User: How can a small helical binder hold a surface where greasy side chains lie among charged residues and exposed backbone, much of it in loops? The target is a lincosamide resistance protein from Actinomycetota.

Target sequence: MTAYDAFDPRRIIEVLNQHNVEYVLVGGYAARLYGARRPTYDIDIAPSMELDNLQRLSAALRELGAGIRVDDLPDGLPFDCSGESLRGMRMLNLRTPVGDLDLTFAPAGYPDGYHGLLPGVQERVIDSVRVKVAALDDVIASKTAAARPKDLDALPELIDLARRDRKDKG

Starting minibinder: MSRKKEFLSKENIEKLYRMGERVEEGEPLDEEEFEELVREIKGEGLADELMRQLSLVLKELKKGRSFAVIAYAKTLERARRRR

Model: It has to cover the nonpolar surface while finding partners for any polar groups it shields from water. This binder approaches mainly with helices 3 and 4. All structures and binding effects discussed here are computed predictions, not measurements. Each design is compared with the parent sequence, meaning the best so far, and residues belong to the binder unless marked as the target's.

User: What does R82P, at the end of helix 4, do?

Model: It is predicted to be harmless. R82 forms a salt bridge with target D80, while proline has no lasting contact. The bridge seems dispensable, and so near the terminus there is probably little helix for proline to disrupt. The starting design remains the parent sequence.

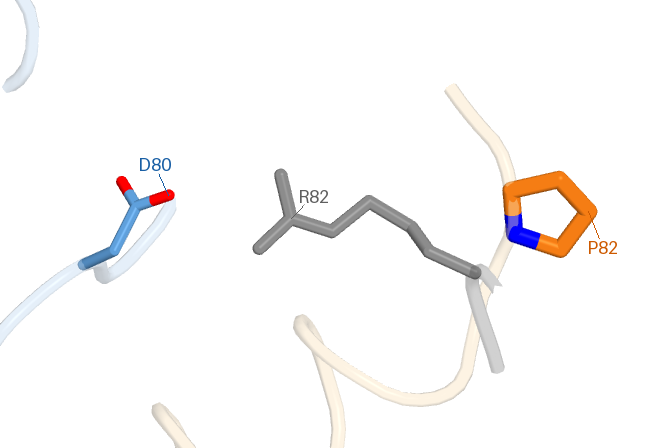
R82P beside target D80, with the old side chain in gray, the new one in orange and the target residue in blue. Each close-up shows one of several predicted models, with close polar atoms joined by dashes; the description keeps to bonds found in a majority of the models.

User: And K63H in helix 3?

Model: Predicted binding is unchanged. Histidine gives up the lysine's salt bridge to target D71 and finds no steady partner, while V57 comes against target L77. The change is not kept.

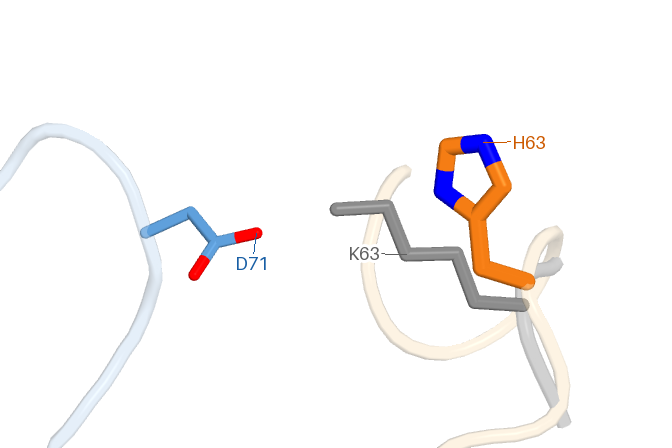
K63H shown with target D71.

User: How does F67N in helix 4 fare?

Model: It outperforms the parent sequence in silico. Phenylalanine rests against target R90 and M91. Asparagine lies against target M91 and L92 and hydrogen-bonds to both the backbone and the side chain of target N93. A short amide can donate and accept hydrogen bonds, which probably suits this strand better than an aromatic ring does. F67N is carried forward.

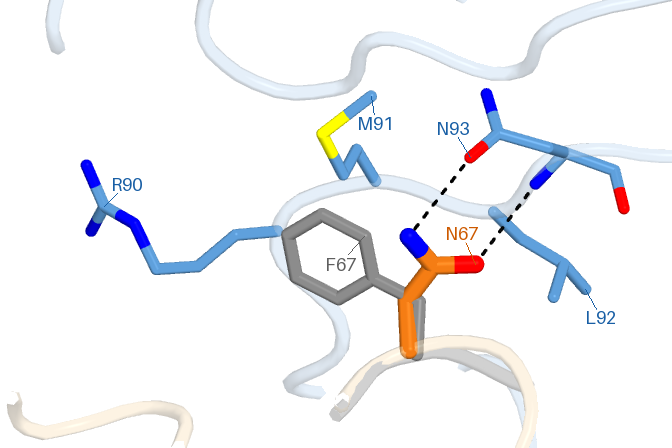
F67N alongside target R90, M91, L92 and N93.

User: What about T75V, further along that helix?

Model: Predicted binding is reduced. Threonine touches target F79 and D80 and hydrogen-bonds to the latter's backbone. Valine keeps only the contact with target F79, and N67 also loses its bond to the side chain of target N93. Because valine is nearly threonine's shape, the missing hydroxyl is the likely cause. T75 stays.

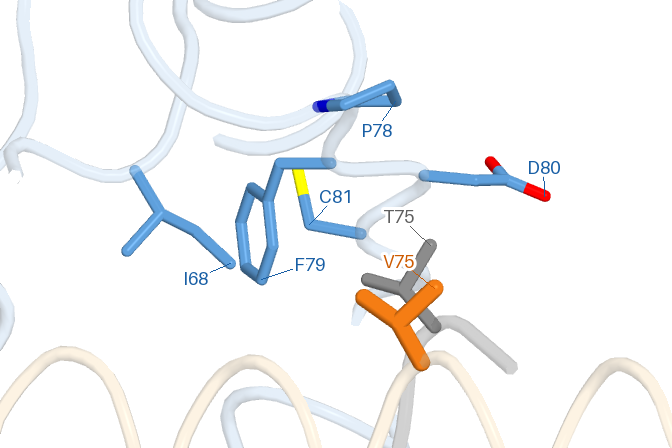
T75V among target I68, P78, F79, D80 and C81.

User: What happens with R78H, also in helix 4?

Model: On this parent sequence it is predicted to be harmless. Both side chains lean on target D80 and S82. Histidine loses the salt bridge to target D80, but it also removes a positive charge from beside target R62, so the effects may cancel. The change is not adopted.

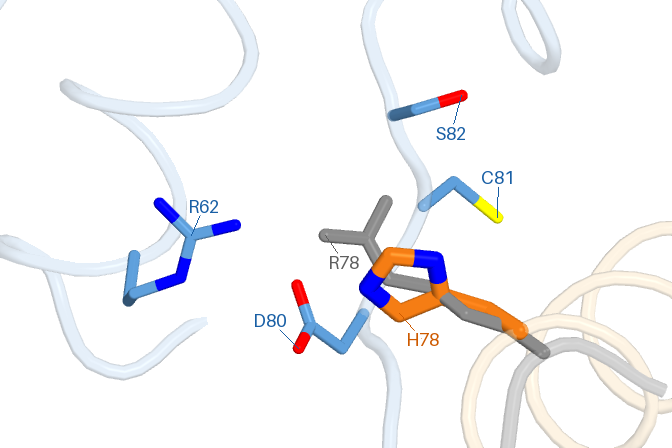
R78H with target R62, D80, C81 and S82.

User: And N67R?

Model: That design underperforms in silico. Arginine still touches target M91 and hydrogen-bonds to target N93, but it loses asparagine's bond to the backbone there and the contact with target L92. A new salt bridge from K59 to target D72 apparently does not compensate for the poorer fit against the strand. N67 is retained.

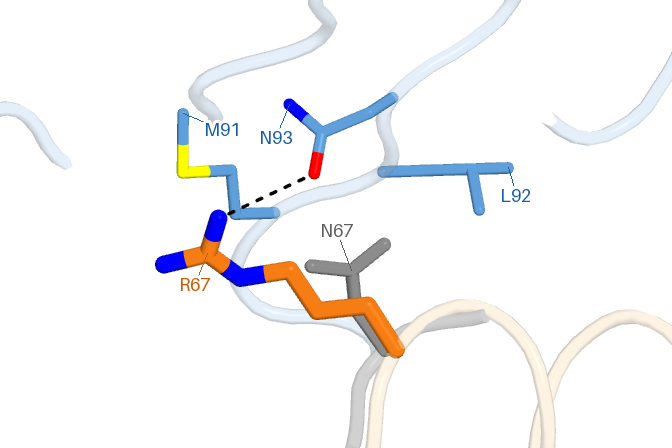
N67R next to target M91, L92 and N93.

User: What does E60R do in helix 3?

Model: Predicted binding is improved. Glutamate hydrogen-bonds to the backbone of target D71, but holds a negative charge near that acidic side chain. Arginine keeps the existing contact with target V70 and forms a salt bridge with target D71, plausibly turning repulsion into attraction. Nearby, L56 shifts from target L73 to V70 and R65 loses its bridge to target D71, while I70 and A71 meet target M89. E60R joins F67N in the parent sequence.

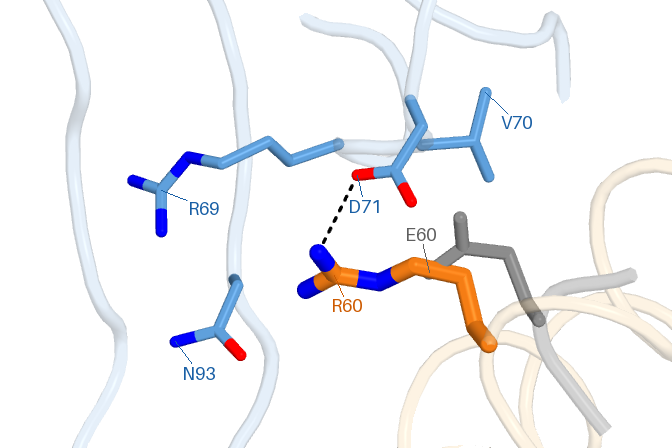
E60R with target R69, V70, D71 and N93.

User: How about E25H, over in helix 1?

Model: The change is predicted to be harmless. Glutamate only grazes target R90, and histidine settles against it. The closer contact brings no evident advantage, so E25 stays.

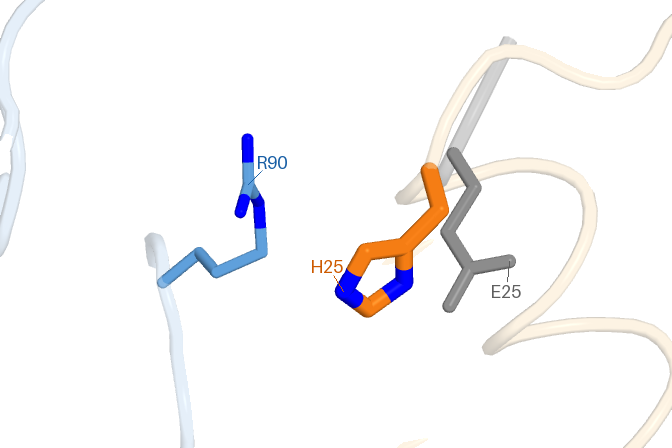
E25H beside target R90.

User: What comes of A71F in helix 4?

Model: It is predicted to be very harmful. Alanine's methyl group nestles among target I68, M89 and L92. Phenylalanine reaches those and also target F79, S85 and L86, but N67 loses touch with target L92, and K74 loses its contact and backbone hydrogen bond with target S85. The ring probably wedges the helix out of position, so touching more residues need not mean fitting better. A71 is kept.

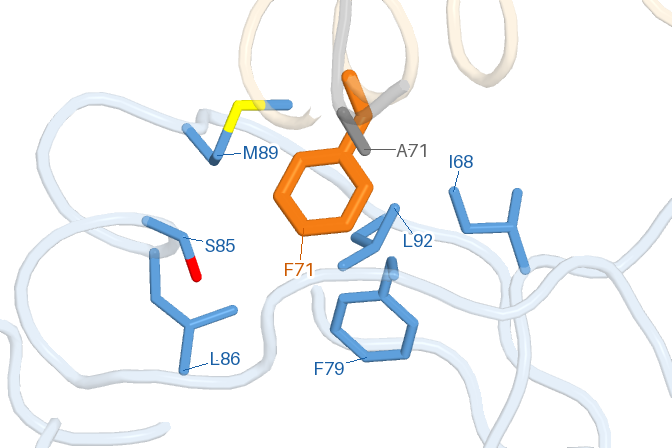
A71F among target I68, F79, S85, L86, M89 and L92.

User: And K63Q?

Model: Predicted binding is unchanged. The salt bridge to target D71 becomes a hydrogen bond, and K59 picks up a bridge to that aspartate. Together with K63H, this suggests that position 63 does not need a charge. The parent sequence stands.

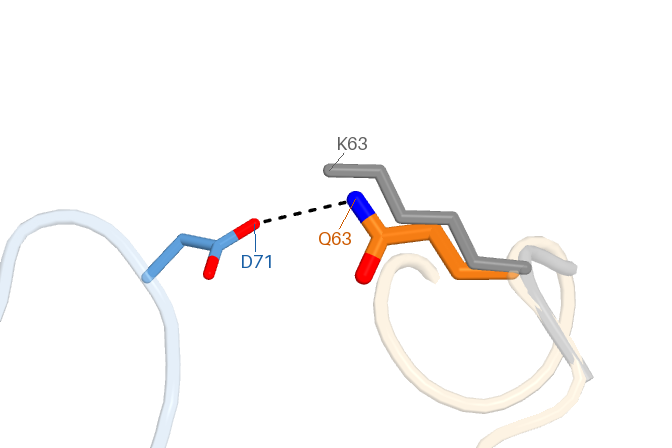
K63Q next to target D71.

User: How does T75Q compare?

Model: It underperforms by a wide margin in silico. Glutamine still touches target F79 and D80, but lacks threonine's hydrogen bond to the backbone, and R78 no longer rests against target D80. Valine loses the same bond, which suggests that polarity alone is not enough and that the polar group must sit close to the helix. T75 remains.

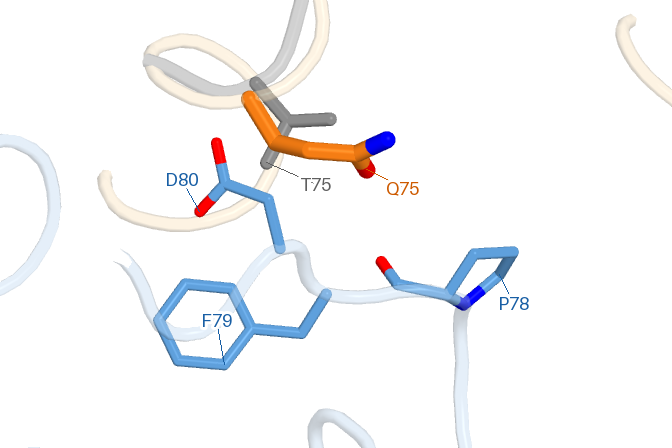
T75Q with target P78, F79 and D80.

User: What about Y17F in helix 1?

Model: It is predicted to be harmless. Neither ring makes a lasting contact with the target, so removing the hydroxyl has no obvious bearing on the interface. The change is not carried forward.

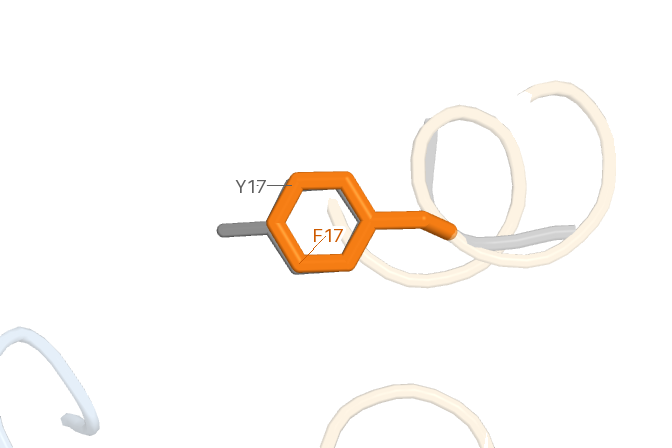
Y17F, with no target residue near enough to be drawn.

User: And E25Y?

Model: This leaves predicted binding unchanged. Like histidine, tyrosine lies against target R90, which glutamate merely brushes. That contact appears to count for little, and the parent sequence keeps E25.

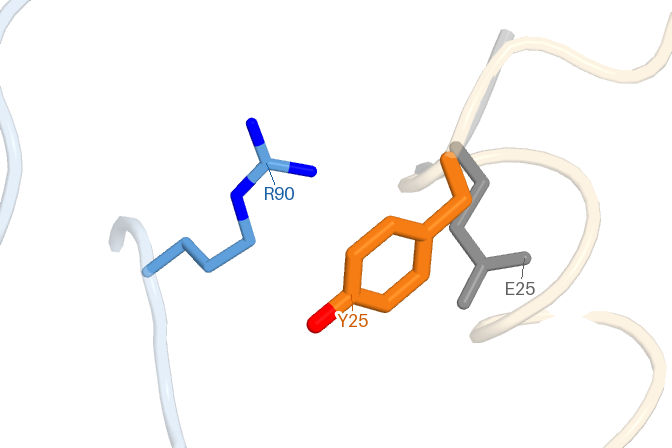
E25Y beside target R90.

User: What does R78H do now that the parent sequence includes E60R?

Model: Here predicted binding is sharply reduced. In this parent, R78 forms salt bridges with target D80 and E84 and is no longer close to target R62. Histidine touches target D80 and S82 and hydrogen-bonds to the aspartate, but the bridges disappear, as does the one from K63 to target D71. Arginine seems to contribute more in this setting, so a change tolerated in one design can be costly in a close relative. R78 stays.

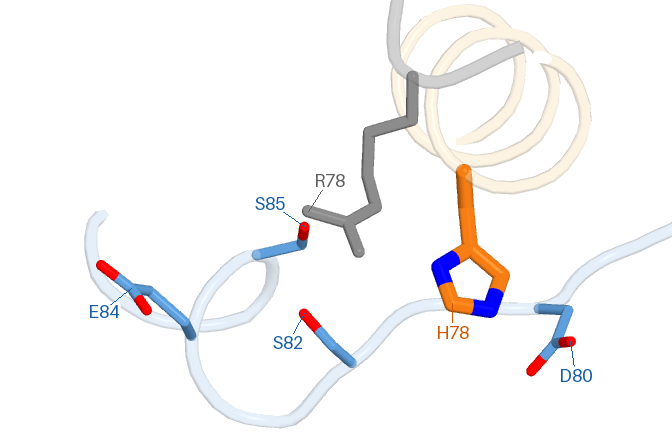
R78H with target D80, S82, E84 and S85.

User: How does R60K fare?

Model: It is predicted to be harmless. Lysine reproduces arginine's contact with target V70 and its salt bridge to target D71, suggesting that the positive charge matters more than the group carrying it. The parent sequence retains R60.

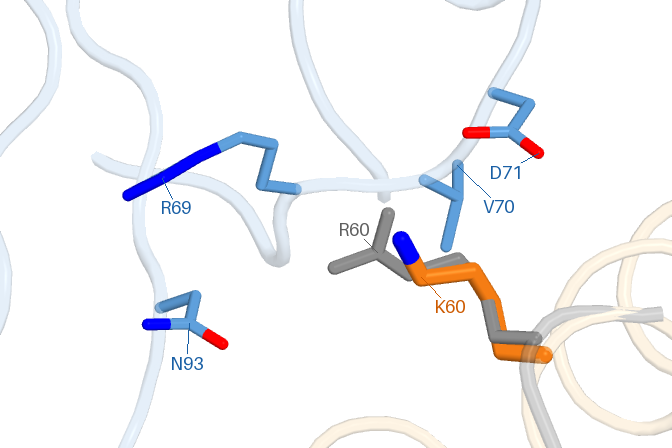
R60K alongside target R69, V70, D71 and N93.

User: What happens with N67Q?

Model: The design underperforms badly in silico. Glutamine has the same amide on a chain one methylene longer, yet it only skims target M91 and L92 and loses the hydrogen bonds to target N93. R60 and K63 also lose their bridges to target D71. Since phenylalanine and arginine likewise miss the backbone of target N93, asparagine's exact reach probably matters. N67 is kept.

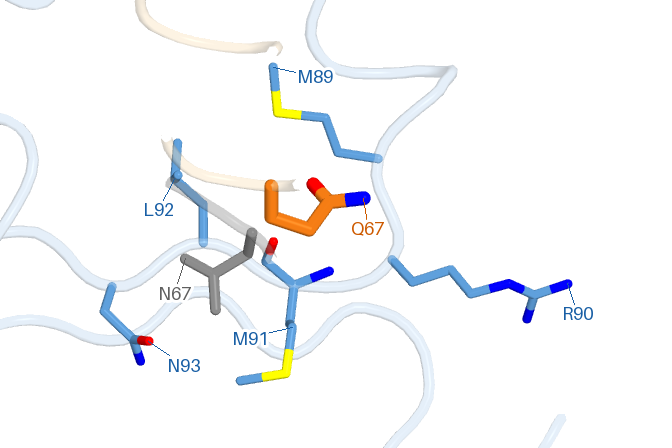
N67Q with target M89, R90, M91, L92 and N93.

User: And R78E?

Model: It is predicted to be harmful. Glutamate gives up the salt bridges to target D80 and E84, instead touching target C81 and S82 and hydrogen-bonding to target S82 and S85. The bridges from R60 and K63 to target D71 go too. The new hydrogen bonds apparently cannot repay a charge reversal beside an acidic patch, and the change is dropped.

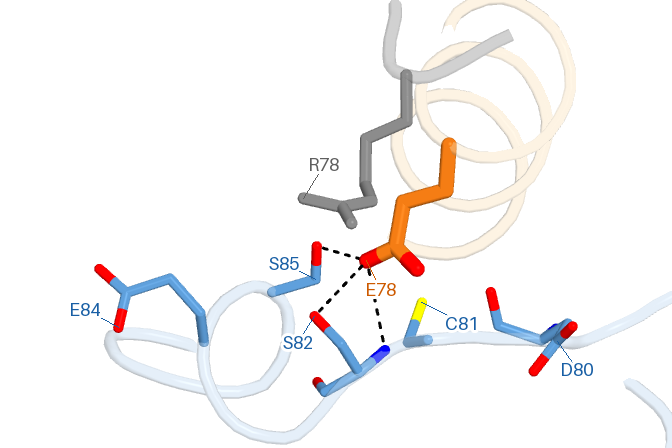
R78E among target D80, C81, S82, E84 and S85.

User: Which design ranks best overall?

Model: The one carrying F67N and E60R, which far outperforms the starting design in silico and has a confidently predicted interface.

Its sequence: MSRKKEFLSKENIEKLYRMGERVEEGEPLDEEEFEELVREIKGEGLADELMRQLSLVLKRLKKGRSNAVIAYAKTLERARRRR

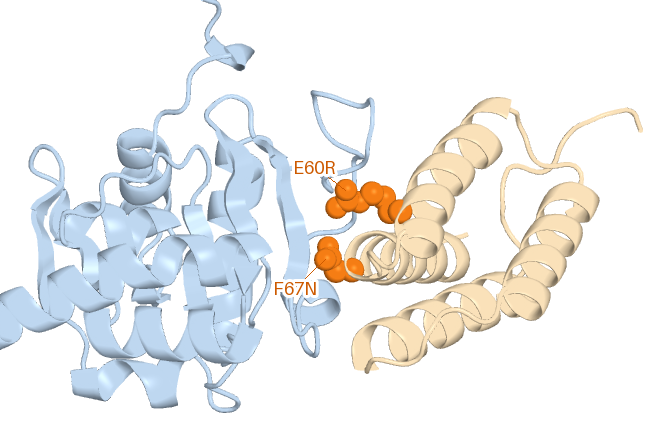
The whole complex, with the target in pale blue, the binder in pale orange and the changed side chains, R60 and N67, as orange spheres.

User: So what does this target want from a binder?

Model: The predictions favor short, closely fitted side chains along helix 4. These are asparagine at 67 to hydrogen-bond with target N93, alanine at 71 against target I68, M89 and L92, and threonine at 75 to touch target F79 and bond to the backbone of target D80. Around them, the predictions favor positive charges facing the target's acids: arginine or lysine at 60 for target D71, and arginine at 78 for target D80 and E84.

Positions 17, 25, 63 and 82 tolerate the changes tried. The predictions argue against longer side chains at 67, a bulky ring at 71, loss of the hydroxyl at 75, glutamate at 60 or 78, and histidine at 78 once R60 is present.